Target, a DUF3846 domain-containing protein from an unclassified Caudoviricetes virus: MTAQAKLLVVQPDGTAEVSTMNTDLATLKGIVGGFLEGLYAGDETFLLFNEEGKLKSLEPNHAADLVAADLVARNLGMKIAPWDVLAGPVIFCSVDEEGETRDVPGIALYAAAQLGLNLIEK

Starting minibinder: MTLEELLRSPRGRRAVLRLARWAAVLERVRREHPGNPWVQRAVRREFRRIAFVLRLALEAGGDDRVDDVRMRPREQDLYRQPQ

Predicted structure:
């Protein structure tokens, strides 16, 4: 079964694309360039990225870091993100109770836009 | 892949046991703090993350290394509140 969801993908160069795509693991792994790791940025937003990104010398993703840090500050009242440094492409999405990848929350799109990312709709 | 098949590999078994231990912590913390909305939300997020990790393990046959302990919440992180 091929489920789809609206995802925000932020590249290390700051390119930010919003599109509906398949959420099968092969597609998600292809986007991040390797093995997946997932982590919450705040209450609703889930980040997918390459678990070995720093070990494989993937480019730091400062744009994704800024969006994620803003989401943590907004939703959890914390000033410090719980992750080290995001590297490589980063997917912003959500997760349902069965572990399936679902649509990126509106608050994540809002945070990205407010921080100045040019959200390209596809 | 079934859960039984996943448990046959050492990597799959470690992932499942780690998730089960964390789930037990989450249930205890949830029960001990029923009126704390920050705790309840943190526990809910963690159960969803466990479900995602299990999905990765089941679909990938245990070959995924999604269970890296870096950047994982610890029990103390479940109690965080805004300042």
């Amino acid at each position: 079964m091929t489920a789809q969801a609206k995802l925000l993908v932020v590249q290390p160069d700051g390119t930010a694309e919003v599109s509906t795509m398949n959420t099968d693991l092969a597609t998600l792994k292809g986007i991040v360039g390797g093995f997946l790791e997932g982590l919450y940025a705040g209450d609703e937003t889930f980040l997918l990225f390459n678990e070995e990104g720093k070990l494989k010398s993937l480019e730091p993703n400062h744009a994704a870091d800024l969006v994620a840090a803003d989401l943590v500050a907004r939703n959890l009242g914390m000033k410090i993100a719980p992750w080290d440094v995001l590297a490589g492409p980063v997917i912003f999405c959500s997760v349902d109770e069965e572990g399936e990848t679902r649509d990126v929350p509106g608050i994540a799109l809002y945070a990205a836009a407010q921080l100045g990312l040019n959200l390209i709709e596809k | 892949m079934t859960l039984e098949e996943l448990l046959r590999s050492p990597r799959g078994r470690r992932a499942v046991l780690r998730l089960a231990r964390w789930a037990a912590v989450l249930e205890r913390v949830r029960r001990e703090h029923p009126g704390n909305p920050w705790v309840q939300r943190a526990v809910r997020r963690e159960f969803r993350r466990i479900a995602f990790v299990l999905r990765l393990a089941l679909e990938a046959g245990g070959d995924d290394r999604v269970d890296d302990v870096r950047m994982r919440p610890r029990e103390q992180d479940l109690y965080r509140q805004p300042q």

The site is a set of strands edged by helices and acidic loops. Binder helix 3 lies across it, with F52 on target F46 and L48, and L56 on target L25 and L36. Around them, binder R41 and R45 form salt bridges with target D43, R48 with E97, and R55 with E100.

Every structure here, and every gain, loss or neutral effect, is a computational estimate rather than a measurement. Mutations are always in the binder, and each mutant is compared with the template, meaning the best design so far.

D64E is predicted to be harmless, but no improvement, so the template keeps D64. The aspartate in helix 4 pairs with target K29, while the longer glutamate finds no stable partner. That salt bridge appears dispensable.

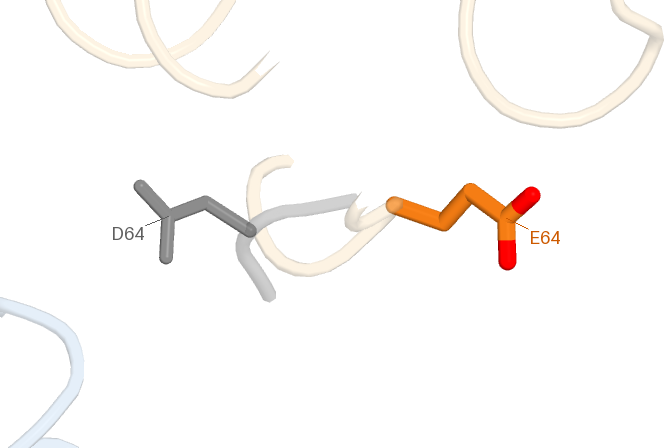
D64E, with the old binder overlaid on the new pose and no target residue near enough to draw; close-ups show old side chains in gray, new ones in orange and target residues in blue. Dashes in these pictures mark polar contacts in a single prediction; the text counts only contacts that most of the models share.

F52A gives a large predicted loss. The phenylalanine covers target F46 and L48, and with alanine the model cannot place the binder reliably. A methyl group presumably leaves too much of this hydrophobic patch unfilled.

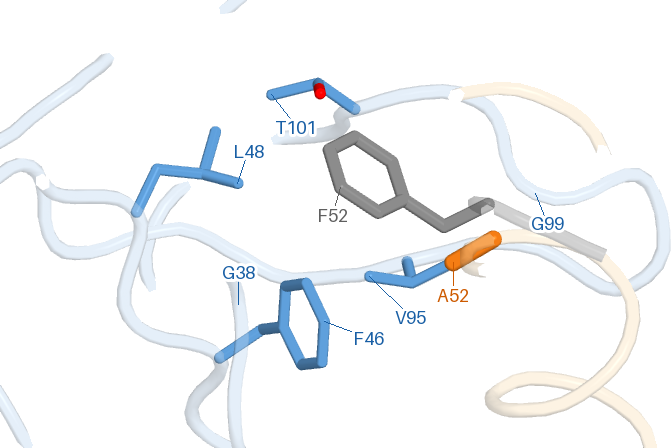
F52A with target G38, F46, L48, V95, G99 and T101.

Q81Y is computed to be favorable and becomes the template. In this loop, glutamine grazes target L76, and tyrosine only brushes L76 and M78. The gain may come from the accompanying shift in pose: binder R49 now hydrogen-bonds to the backbone of target G38, and F52 reaches target V95, although L56 leaves target L36.

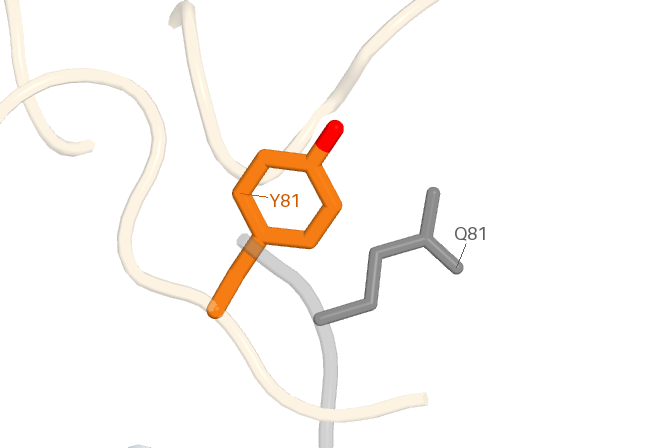
Q81Y, with no target residue in drawing range.

The calculation disfavors R74S. This loop arginine only skims target P82, and serine makes no lasting contact. The binder shifts and loses the R49 bond to target G38, so the arginine may influence the pose indirectly.

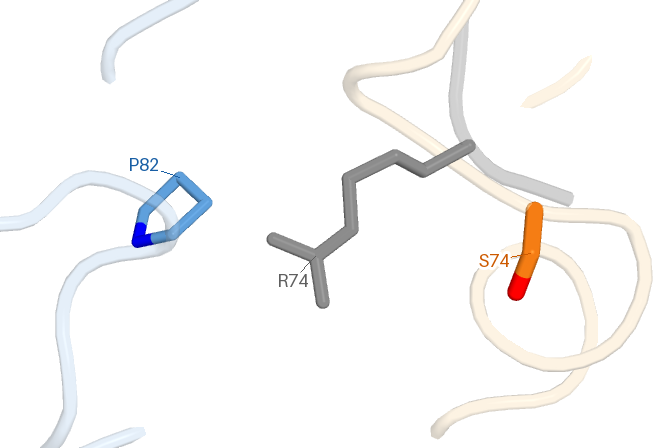
R74S beside target P82.

M71F brings a predicted gain and joins Q81Y in the template. Neither side chain at this loop position holds a steady contact with the target. Elsewhere, binder R48 moves its packing from target V95 to Y40, but the contacts offer no clear explanation.

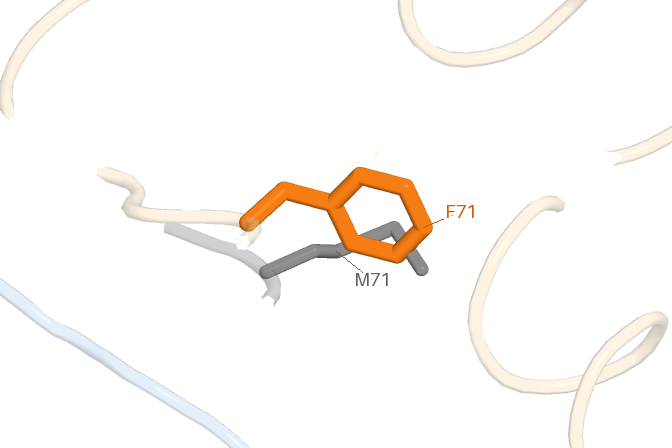
M71F, with no target residue close enough to show.

R45A with A60M is computed to be strongly unfavorable. Both lie in helix 3. A45 still touches target Y40 and D43 but cannot form the salt bridge to D43, while M60 gains packing on target L25 and K29, and the pose moves. The missing charge is a plausible cause, though the pair does not isolate it.

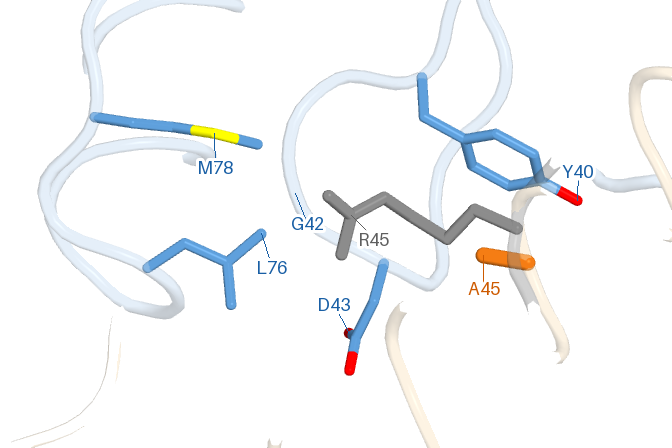
R45A with target Y40, G42, D43, L76 and M78.

Combining D68L and F71Y is predicted to be very harmful. In the template, helix 4 residue D68 rests on target L25 and K29, pairs with the K29 charge, and makes a backbone hydrogen bond to target L36. Leucine keeps none of this as the binder shifts. Position 71 has no stable contact with either ring, which points toward D68L without proving it.

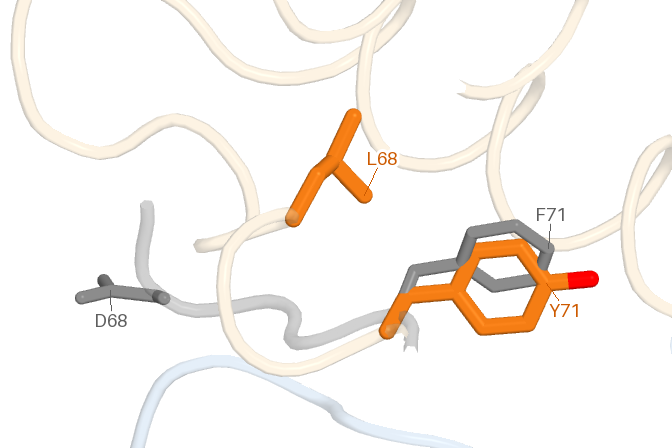
D68L and F71Y, with the old binder overlaid on the new pose and no target residue near enough to draw.

Q76E is strongly disfavored by the calculation. Neither residue at this helix 5 position engages the target, yet the pose changes and binder R49 loses its bond to target G38. Extra negative charge may suit this acidic site poorly, but no direct contact accounts for the loss.

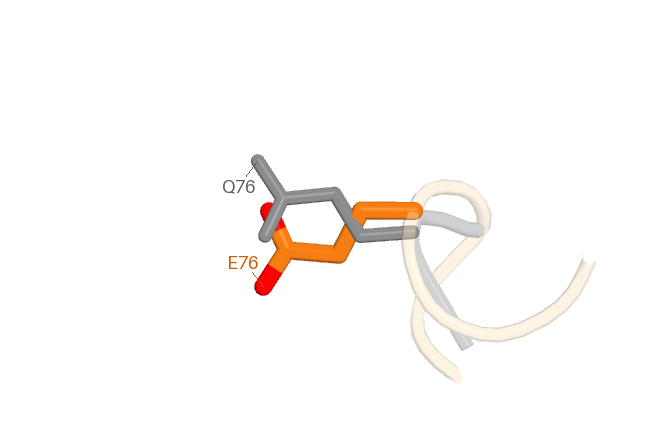
Q76E, with the old binder superposed on the new pose and no target residue in range.

For S9D, the result is a predicted loss. This loop position has no steady target contact before or after. Binder R48 comes off target Y40 and E59 off target L25, for reasons the contacts leave unclear.

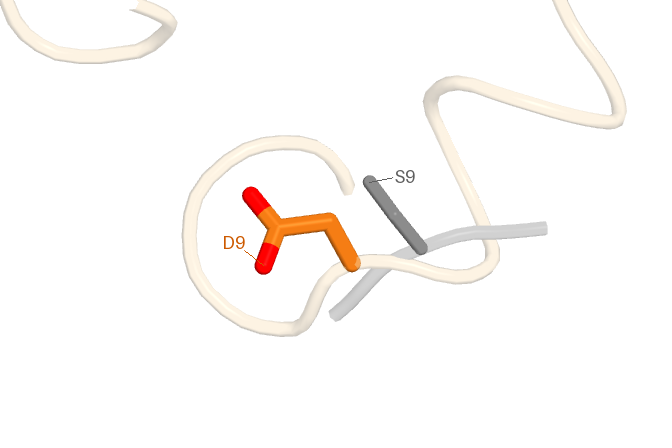
S9D, with no target residue nearby to draw.

E59Y plus R74K produces a large predicted loss. Binder E59, in helix 3, sits near the like charge of target D24 but hydrogen-bonds to the L25 backbone. Tyrosine removes that repulsion and lies against target L25 and A26, giving up the hydrogen bond. Position 74 has no stable contact either way. The pose shifts, and the two effects cannot be separated.

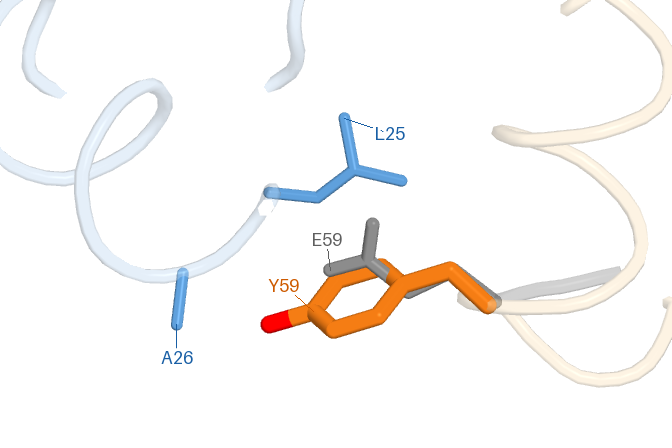
E59Y with target L25 and A26, the old binder overlaid on the new pose.

V25Y with A57I is predicted to be helpful, and both enter the template. These positions, in helices 2 and 3, make no lasting target contact, so the larger side chains may act through the binder's own packing. Binder F52 gains target L36 and L56 gains target L28, while E59 loses its backbone bond and trades one acidic neighbor, target D24, for another, E100. Neither mutation can be credited alone.

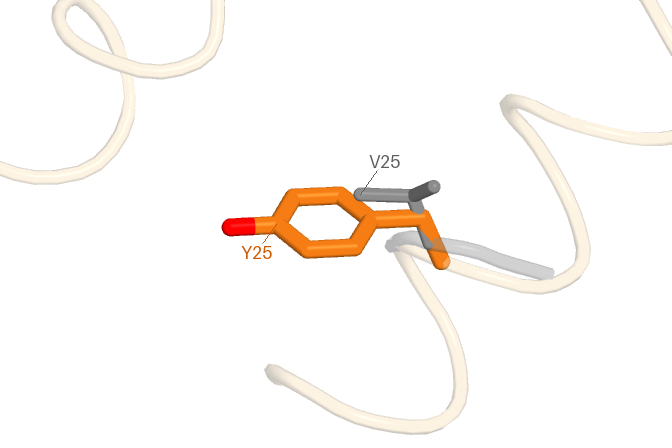
V25Y, with no target residue within drawing distance.

R49E is computed to be unfavorable. The helix 3 arginine lies over target L39 and F46 and hydrogen-bonds to the G38 backbone. Glutamate retains only F46, probably because it is shorter and cannot donate a hydrogen bond to a carbonyl.

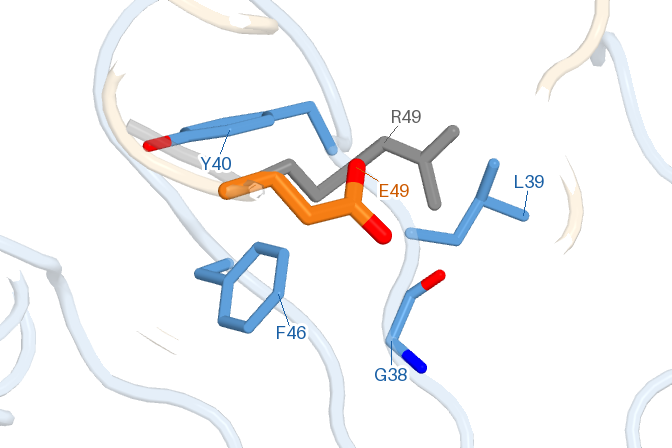
R49E with target G38, L39, Y40 and F46.

The calculation strongly disfavors R45F. Phenylalanine preserves the packing against target Y40 and D43 but loses the salt bridge. Alanine did the same in the earlier pair, which suggests that this position needs the charge and that bulk cannot replace it.

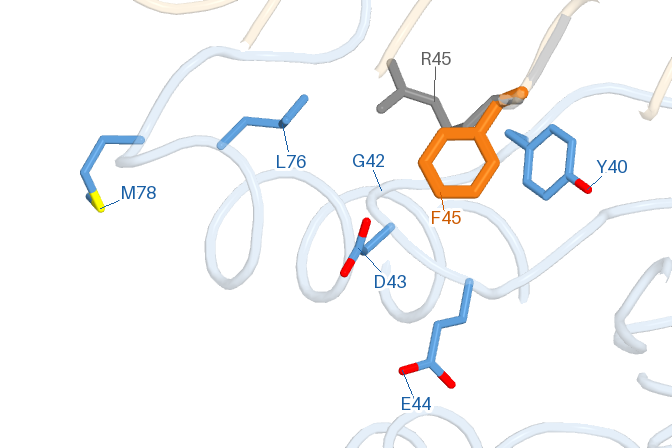
R45F with target Y40, G42, D43, E44, L76 and M78.

R74E is predicted to be very harmful. In the current template the arginine rests on target L39. Glutamate loses that contact, the pose shifts, and binder F52 leaves target L36 and V95. Serine was disfavored less severely, so arginine may help hold the pose, with charge reversal adding a further penalty.

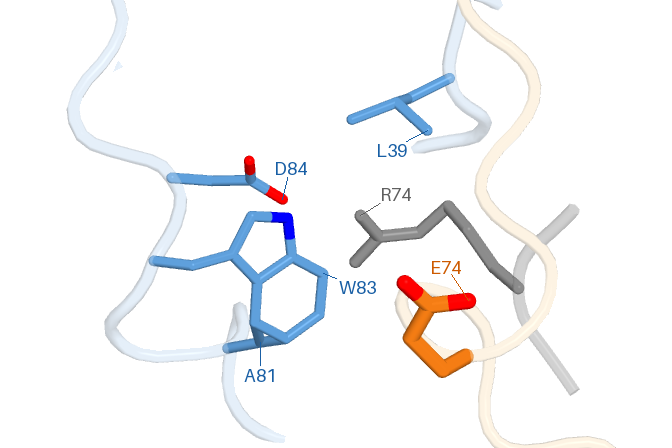
R74E with target L39, A81, W83 and D84.

A large predicted loss follows from R70N. This loop arginine lies against target F35, forms a salt bridge with E51, and makes a backbone hydrogen bond to L36. Asparagine keeps none of these. Even the backbone bond goes, suggesting that the long, charged side chain holds the loop against the target strand.

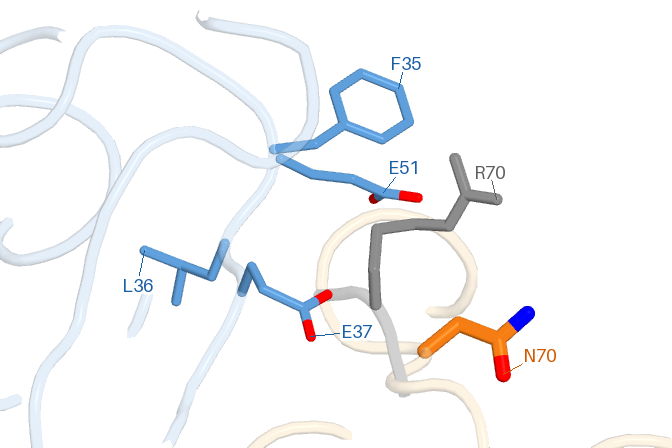
R70N with target F35, L36, E37 and E51.

A42M together with D68L is computed to be strongly unfavorable. Position 42, in helix 3, has no steady target contact with either residue. L68 again gives up target L25, K29 and L36, merely grazing E51 in a shifted pose. Two different pairs now implicate D68L, though it is never tested alone.

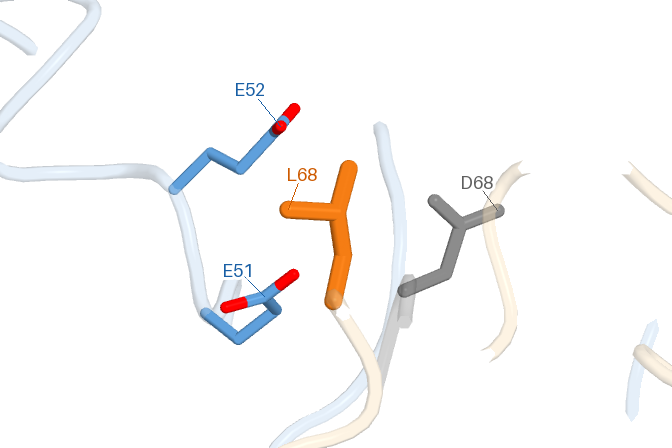
D68L with target E51 and E52, the old binder overlaid on the new pose.

L56D is heavily disfavored by the calculation. Leucine nestles against target L25 and L28, whereas aspartate leaves no dependable pose. The likely cost is burying a carboxylate among nonpolar side chains that cannot replace its water.

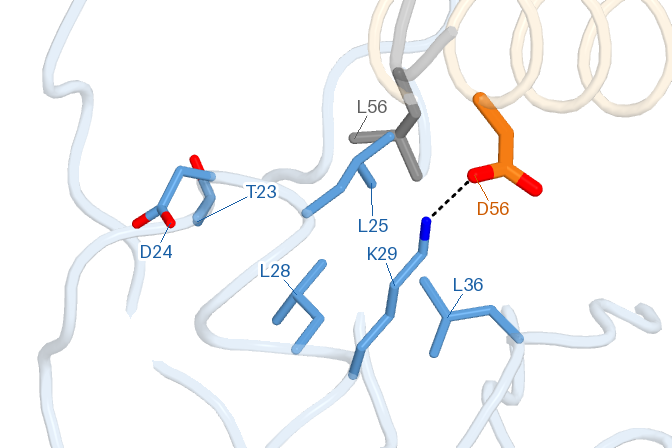
L56D with target T23, D24, L25, L28, K29 and L36.

R49N with R55H comes out as a large predicted loss. Like glutamate, N49 keeps target F46 but loses L39 and the bond to G38. H55 stays against target G99 and E100, without arginine's salt bridge to E100 or its hydrogen bonds to T101 and the G99 backbone. Both shorter side chains shed polar contacts, so either could contribute.

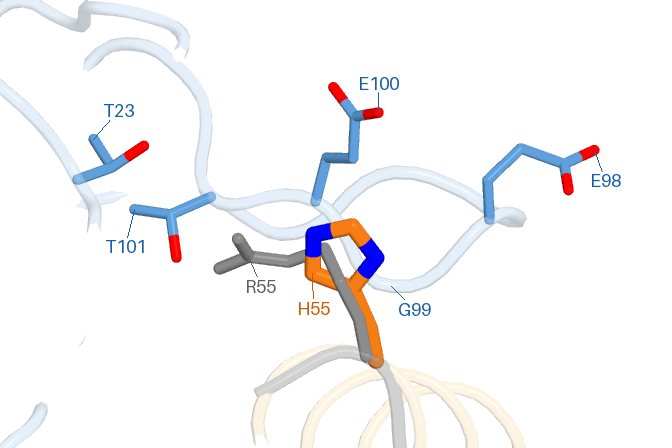
R55H with target T23, E98, G99, E100 and T101.

The best design carries V25Y, A57I, M71F and Q81Y: MTLEELLRSPRGRRAVLRLARWAAYLERVRREHPGNPWVQRAVRREFRRIAFVLRLILEAGGDDRVDDVRFRPREQDLYRYPQ

It has a large predicted gain over the start and a confidently modelled interface. None of its mutated residues makes a firm target contact, so their benefit is probably indirect.

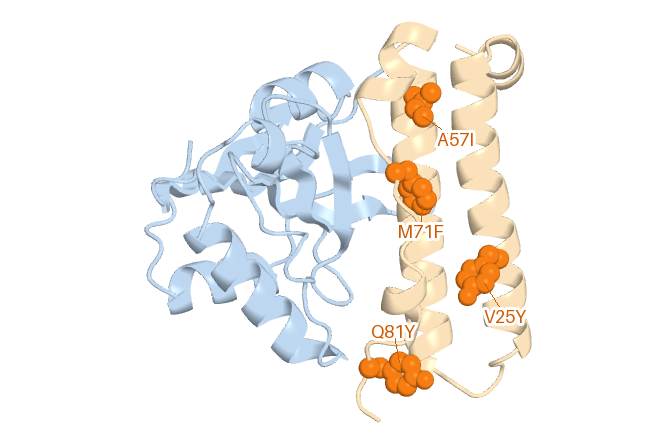
The final complex, with the target in pale blue, the binder in pale orange and the changed side chains as orange spheres.

For this target, the predictions favor a hydrophobic center surrounded by arginines. Helix 3 should supply a large nonpolar side chain like F52 for target L36, F46, L48 and V95, and an aliphatic one like L56 for target L25 and L28.

Around that center, single mutants support binder R45 at target D43, R49 at the G38 backbone, R70 at F35 and E51, and R74 at L39. Binder R55 at target E100 and D68 at target K29 also look worth keeping, on evidence from double mutants only. Binder R48 bridges to target E97 but is untested.

The predictions argue against shrinking position 52, putting an acid at 56, and swapping the tested arginines for shorter, neutral or acidic residues. New acids are disfavored even at 9 and 76, which make no steady contact. The computed gains all come from larger hydrophobic or aromatic residues outside the main contacts, with the anchoring side chains left intact.